The target is the addiction module HigA family antidote from the Telluria group.

Target sequence: MDESLEEIHPGEILFEEFMRPLAMSAQQLGDSLGLPAPTIEAFIQGQASVSEDLAQSLGAYFETSPAFWLNLQAEYDRRVAASNTAARA

Starting nanobody, numbered sequentially along the chain: DVQLVESGGGSVQAGGSLRLSCAASGKTSNIKFMGWFRQAPGKEREGVAAGILSNGATYYADSVKGRFTVSLDNAENTVYLQMNSLKPEDTALYYCAAYGYDKDATDPRDLLTYWGQGTQVTVSS

Predicted complex (target, then binder):
């Protein structure tokens, strides 16, 4: 159950690698993206997956590609699936 | 392949001012943000102020709003931190940071943070 330490949610990347270095709040990012702050909060807390719309918005704002965010989600999902297999369902 | 050169640290009395500067050199074309972090002994490193080079947006930690001003010189790839009304709790090692990546990056390993060596700011009461 506590094997998620190896599975880094894309929201953690957004928070730790982008928002924290910029001293940026979820409200400020939401305002910049035209998204509700609760949407940003849910994502950075690991409660929502990267949608295509979110990937496009983040990519445009931070000058990554949208694929950057979609690939982080795919990798997270793959690691979670692998971790569940190792832990024996 | 990016070097950050910091200057401006030192000792001042409470209420004083200091101005830090940090110049980036090398392969700077991929740098997207520049800013300042600080770490006091026994504390976690915290973001202080930063700016996005492409649009000039700036962000500040609540503890420094109204006292510190970050400014960016895109032509010189330089970030400044004007620190006014300094308090003893501002005492810390201040790091310049630059955050770089190719716009087509698809892997978090391609996100690079570059750090200066740090400059000490000491505020005595």
């Amino acid at each position: 159950m506590d094997e998620s330490l190896e599975e880094i949610h894309p929201g953690e990347i957004l928070f730790e690698e982008f928002m924290r270095p910029l001293a940026m709040s979820a409200q400020q990012l939401g305002d910049s993206l035209g998204l509700p702050a609760p949407t940003i909060e849910a994502f950075i807390q690991g409660q929502a997956s990267v949608s295509e719309d979110l990937a496009q918005s983040l990519g445009a704002y931070f000058e990554t590609s949208p694929a950057f965010w979609l690939n982080l989600q795919a990798e997270y999902d793959r690691r979670v699936a692998a971790s569940n297999t190792a832990a024996r369902a | 392949d990016v070097q950050l050169v910091e200057s401006g640290g030192g000792s001042v009395q409470a209420g004083g001012s200091l101005r830090l500067s940090c110049a980036a050199s090398g392969k700077t074309s991929n740098i997207k943000f520049m800013g300042w972090f600080r770490q006091a002994p026994g504390k976690e490193r915290e973001g202080v102020a930063a700016g996005i080079l492409s649009n000039g947006a700036t962000y500040y930690a609540d503890s420094v709003k109204g006292r510190f001003t970050v400014s960016l010189d895109n032509a010189e790839n330089t970030v400044y931190l004007q620190m006014n009304s300094l308090k003893p709790e501002d005492t810390a090692l201040y790091y310049c940071a630059a955050y770089g990546y190719d716009k087509d990056a698809t892997d978090p390993r391609d996100l690079l943070t570059y750090w200066g060596q740090g400059t000490q700011v000491t505020v005595s009461s």

All structures and binding outcomes here are computed, not measured.

The first variant of the starting design, which is the initial parent, is N55G/Y99V/A105G. In CDR2, N55 grazes target Y61. In CDR3, Y99 packs against target E17 and F18 and hydrogen-bonds to E17, while the A105 backbone bonds to target S65. Should these replacements be adopted, the target is expected to be held more weakly. The variant cannot be placed reliably. Losing the tyrosine's contacts and loosening two loops with glycine may both contribute.

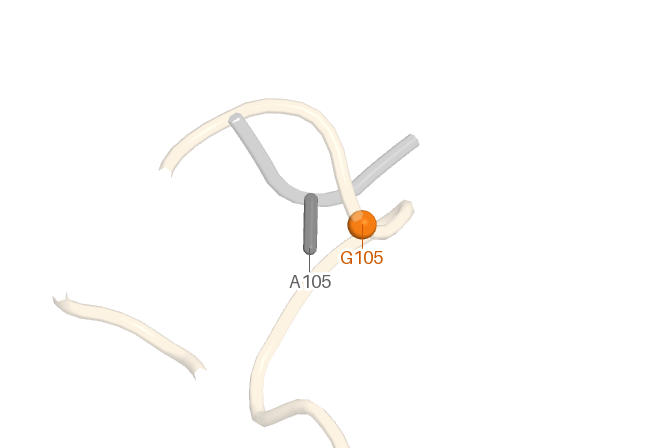
A105G, with the old side chain gray and the new one orange; target residues, blue in close-ups, are too distant to appear. Here and below, any dashes link polar atoms that lie close in one sampled model; the text counts only contacts that most of the models share.

In A50S/G51K/Y101K, CDR2 residue A50 starts against target L22, which G51 only brushes. Y101 of CDR3 lies against target F18, F62 and T64 and bonds to the F62 backbone. Predicted outcome: greatly destabilizes the complex. No dependable pose emerges. Lysines plausibly suit this largely nonpolar patch poorly, since burying a charge is costly.

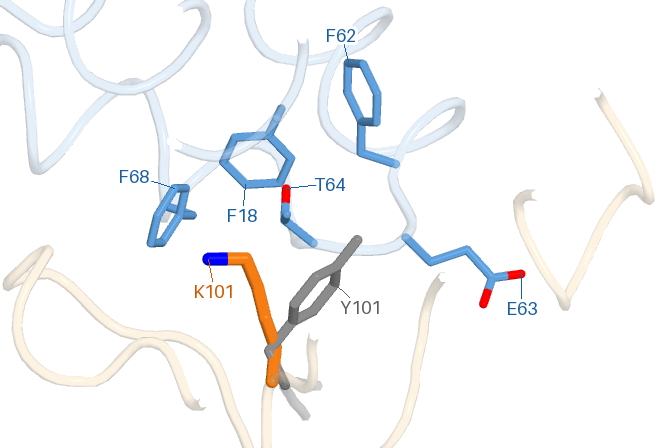
Y101K beside target F18, F62, E63, T64 and F68.

Y59I/T106S/D107T alters a CDR2 tyrosine that spans target L22, A23, M24 and Q28 and hydrogen-bonds to Y61. In CDR3, T106 rests on target A67 and D107 grazes target F68. Per the model, the variant probably impairs recognition of the target. Its contacts are uncertain, but isoleucine can supply neither the tyrosine's flat face nor its hydroxyl, which may explain the loss.

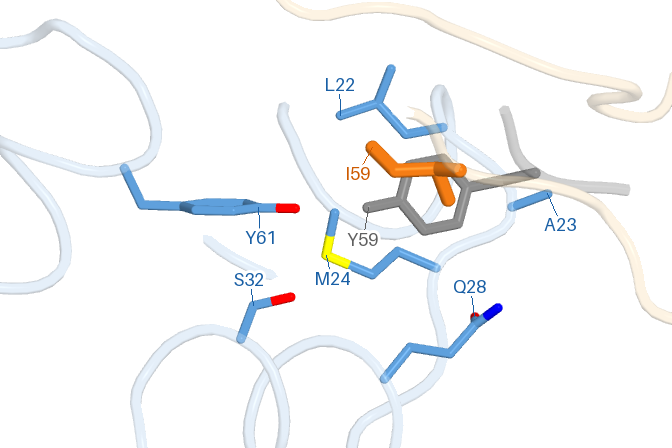
Y59I among target L22, A23, M24, Q28 and Y61.

F33Q/Y59W changes the same tyrosine along with F33 of CDR1, which sits against target F18, L22 and F62. Computed verdict on this variant: impaired binder. The model settles on no clear arrangement. Glutamine may be too polar for that hydrophobic cluster, or tryptophan may fit poorly in the tyrosine's place.

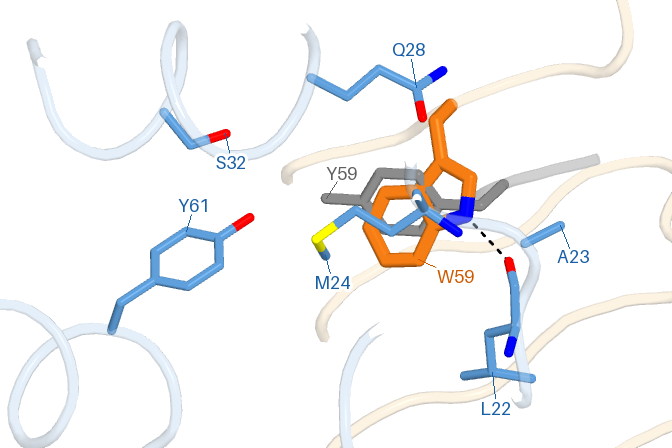
Y59W with target L22, M24, Q28 and Y61 nearby.

Y101H/D107T/L111F lies wholly in CDR3. Y101 covers target F18, F62 and T64, D107 skims target F68, and L111 contacts target F18 and F68. In the prediction, the set appears to impair binding, so the starting design remains the parent. Without a trustworthy pose, a mismatch in shape or polarity around target F18 is only a guess.

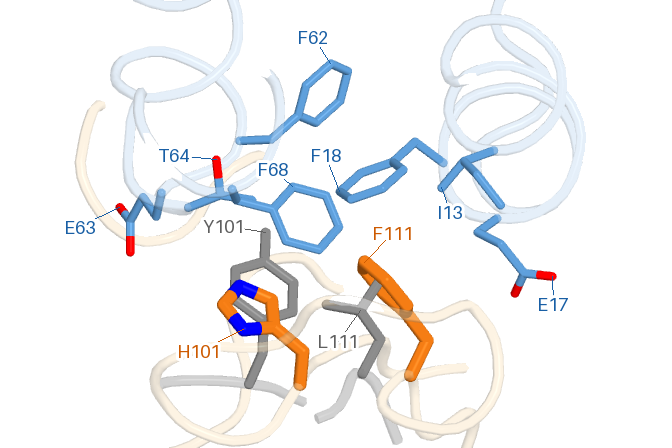
L111F and Y101H near target E17, F18, F62, T64 and F68.

A105V/D107S replaces the alanine whose backbone bonds to target S65 and the aspartate at the edge of target F68. Bearing these replacements, the binder is predicted to bind more strongly, and it becomes the parent. V105 packs against target T64 and F68 and adds a backbone-to-backbone bond with S65. Binder P108 also reaches target F68, while binder Y101 loses its packing against target F62. S107 still makes little contact. Valine's added nonpolar surface is a likely contributor, though the two replacements are not tested apart.

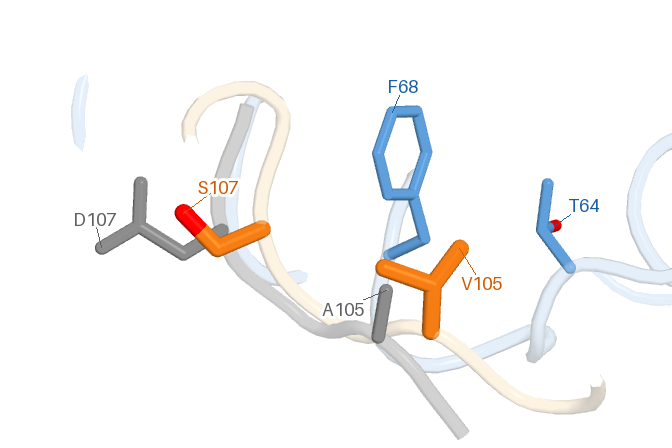
A105V and D107S beside target T64 and F68.

Y59F/Y101R changes two tyrosines. In this parent, Y59 touches target L22, M24 and Q28 and bonds to Y61, while Y101 touches target F18 and T64 and bonds to the F62 backbone. Should the pair be adopted, the model expects a weaker hold on the target. F59, lacking the hydroxyl, keeps only target L22 and M24. R101 keeps target F18 but bonds to the E17 backbone instead. Several contacts just gained by binder V105 and P108 disappear, suggesting that one or both tyrosines help seat the binder.

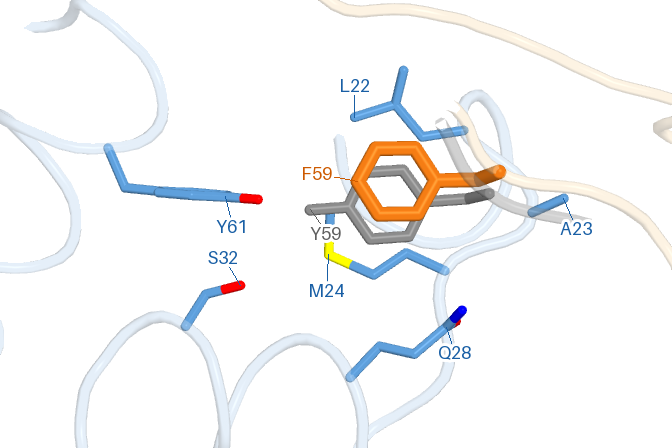
Y59F facing target L22, M24, Q28 and Y61.

T113D replaces a CDR3 threonine that has no lasting contact with the target. Modelled outcome: stabilizes the complex, and the replacement is carried forward. D113 makes no persistent contact either, so the contacts do not explain the gain.

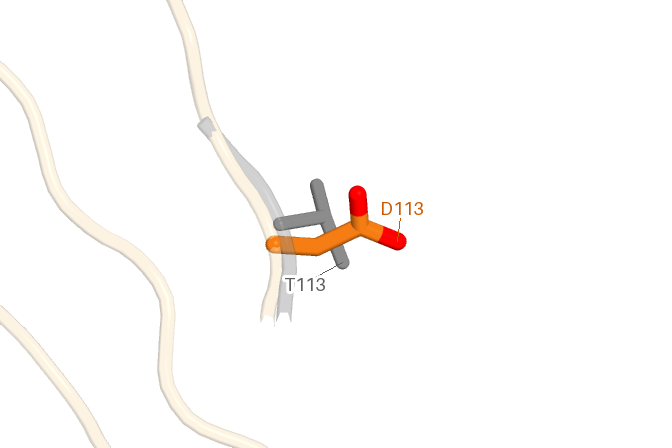
T113D, with no target residue near enough to draw.

In F33Y/N55K/S107A, the parent's F33 lies against target F18 and L22, while N55 and S107 brush target Y61 and F68, respectively. Per the model, this combination probably impairs recognition. Y33 keeps its packing and bonds to the target E17 backbone, K55 leans on target Y61, and binder K32 forms a salt bridge with target E63. These added contacts do not account for the decline. One possibility is that stripping water from the new hydroxyl costs more than its bond repays.

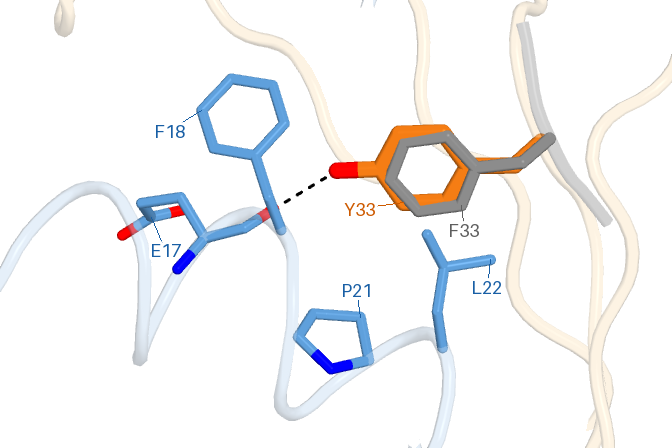
F33Y next to target E17, F18, P21 and L22.

Y99T/R109S removes a tyrosine that now rests on target P21 and a CDR3 arginine with no regular partner on the target. Predicted verdict: equivalent binder, and the parent stays. Neither new residue holds a contact. Elsewhere, binder K32 and D104 gain polar links to target E63, and binder F33 reaches target F62. The ring at position 99 seems dispensable in this setting.

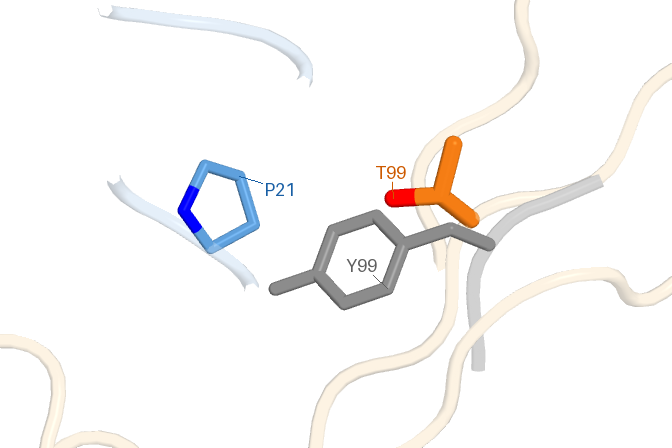
Y99T alongside target P21.

A57K/V105F changes a CDR2 alanine that grazes target Y61 and the valine seated on target T64 and F68. In the model, the pair appears to impair binding severely. K57 remains peripheral, F105 keeps target F68 but loses T64, and binder K32 no longer packs against target E63. Phenylalanine may be too large for a site that accepts valine, though the lysine could share the blame.

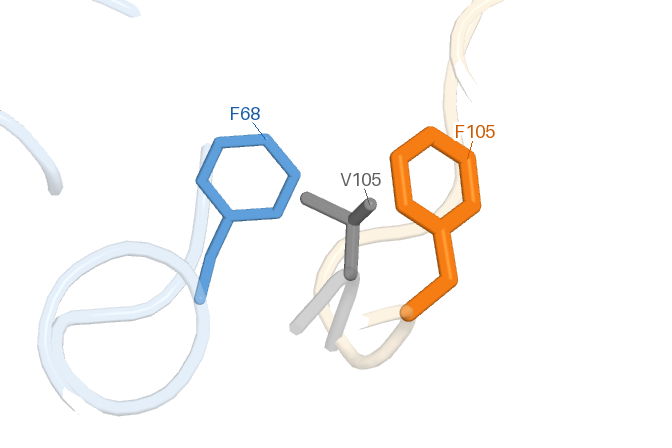
V105F near target F68, with the old binder laid onto the new pose.

Y99T/G100A/P108I is confined to CDR3, where Y99 touches target P21, G100 has no stable contact, and P108 meets target I13, F68 and L72. With these replacements, the binder is computed to bind more strongly and becomes the parent. I108 packs against target F68 and L72, T99 skims target E17 and P21, and A100 stays out of contact. Framework residues F37 and R45 engage target R20, and binder K32 forms its salt bridge with target E63. Since Y99T made little difference alongside R109S, the gain may come from reshaping the loop at positions 100 or 108.

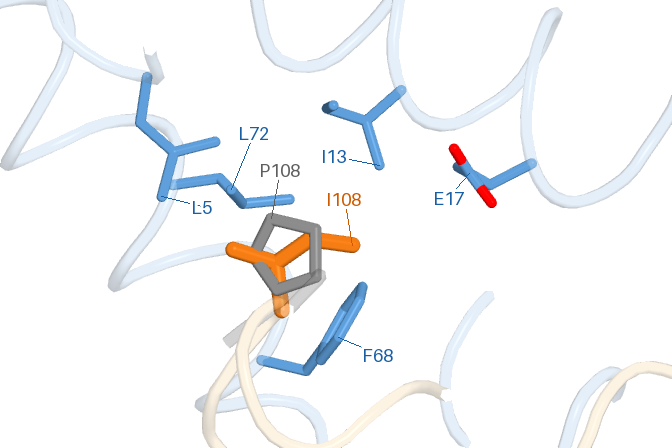
P108I among target L5, I13, E17, F68 and L72.

K32Y/G51F/R109V replaces the CDR1 lysine paired with target E63, the glycine bordering target L22, and an arginine without a steady contact. Should it be adopted, the target is predicted to be held far more weakly. No reliable pose is found. Tyrosine cannot keep the salt bridge, and both variants that enlarge G51 fare very badly, hinting that there is little room at that position.

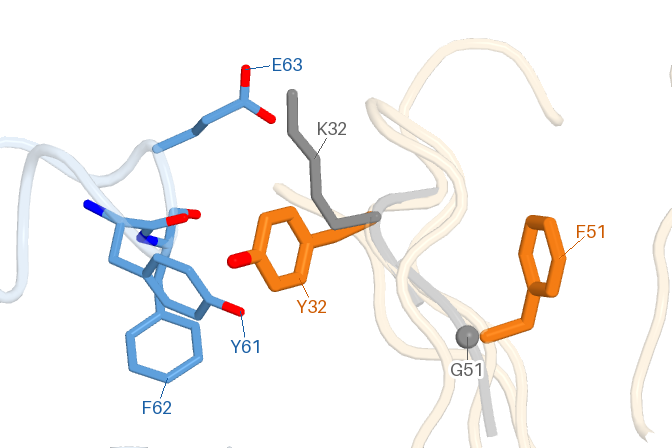
K32Y and G51F near target Y61, F62 and E63, with the variant laid onto the parent's pose.

L111Q changes only the leucine lying against target F18 and F68. Computed outcome: strongly destabilizes the complex. Q111 keeps target F18 and bonds to the E17 backbone but loses F68, and the bond from binder R45 to target R20 also goes. A new hydrogen bond apparently cannot make up for nonpolar packing against both rings.

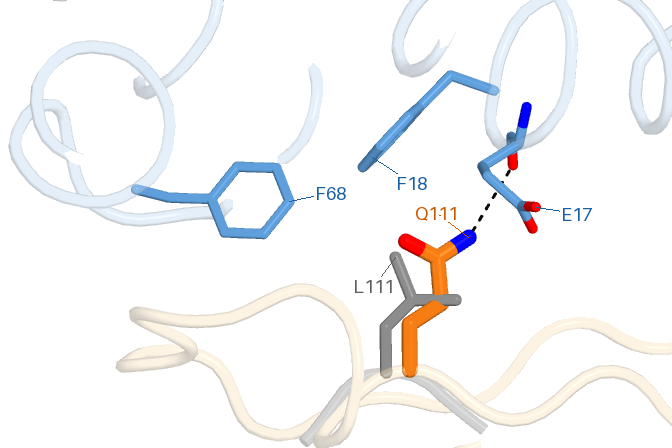
L111Q with target E17, F18 and F68.

In T99N/S107Y/D113Y, the parent's T99 lightly touches target E17 and P21, S107 grazes target F68, and D113 sits near the like charge of target E17. Per the model, the variant probably impairs recognition by a wide margin. N99 and Y107 make only glancing contact, and Y113 rests on target P21. Binder D104 loses its backbone bond to target E63, and binder I108 trades target L72 for I13. The bulky rings may displace CDR3, outweighing any relief of charge repulsion.

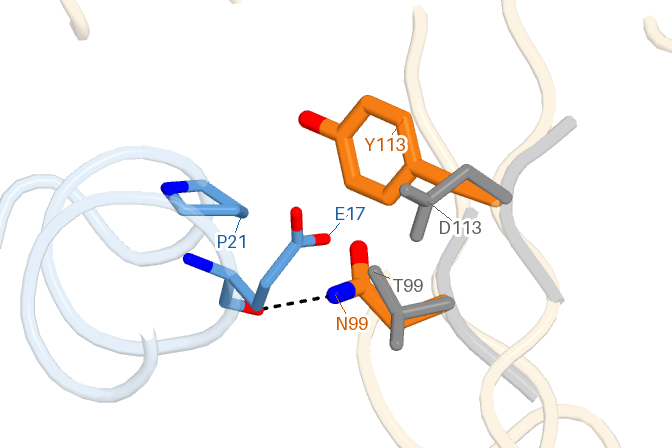
D113Y and T99N beside target E17 and P21.

I52F/D102E alters a CDR2 isoleucine set against target L22 and Y61 and a CDR3 aspartate at the fringe of target E63. Modelled verdict: equivalent binder, so the parent is kept. F52 adds target F62, while E102 remains marginal. Binder T106 gains target A67 and binder Y59 loses target Q28, so the changes may cancel out.

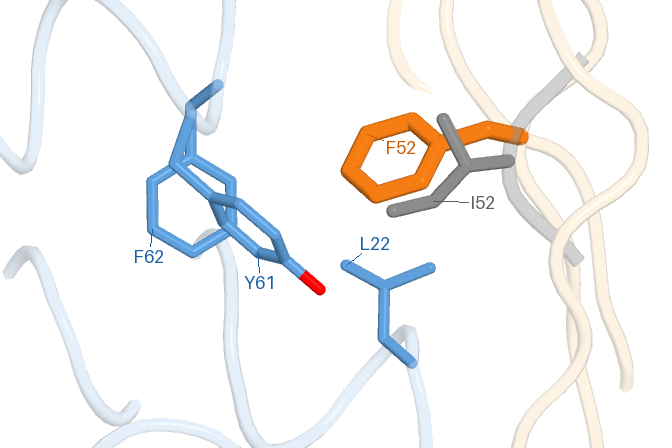
I52F against target L22, Y61 and F62.

The best design carries Y99T/G100A/A105V/D107S/P108I/T113D, all in CDR3. It has a confidently modelled interface and is predicted to bind far better than the starting nanobody.

Final sequence: DVQLVESGGGSVQAGGSLRLSCAASGKTSNIKFMGWFRQAPGKEREGVAAGILSNGATYYADSVKGRFTVSLDNAENTVYLQMNSLKPEDTALYYCAATAYDKDVTSIRDLLDYWGQGTQVTVSS

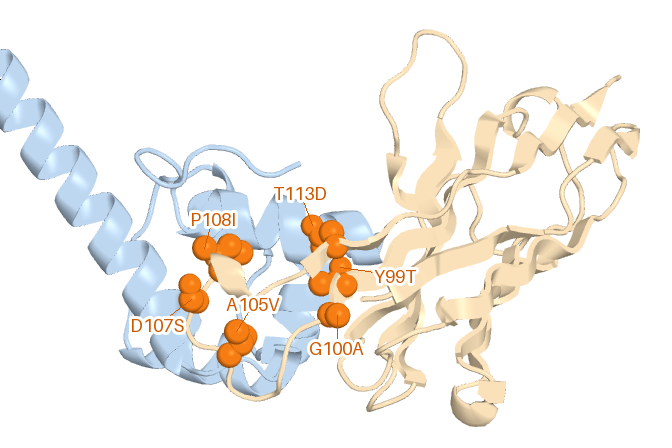
The whole final complex, with the target pale blue, the binder pale orange and the side chains that differ from the start as orange spheres.

The predictions favor a binder that covers target F18, L22 and F68 with well-fitted nonpolar side chains. In CDR3, that means aliphatic residues of moderate size: valine at 105, isoleucine at 108 and leucine at 111, the last supported by a single replacement. Binder F33, Y59 and Y101 supply aromatic packing, with the tyrosines also hydrogen-bonding to target Y61 and the F62 backbone. Binder position 52 accepts isoleucine or phenylalanine. Around this core, the favored design keeps binder K32 and S54 paired with target E63, and the CDR3 backbone bonded to target E63, S65 and N71. Aspartate is preferred to threonine at binder position 113, for reasons the contacts leave open.

The predictions disfavor charged or more polar replacements in the hydrophobic core, even when they add a hydrogen bond, and bulky side chains at binder positions 51, 105 and 107. Apart from L111Q, these cautions come from combined replacements, so they are less certain for any one position.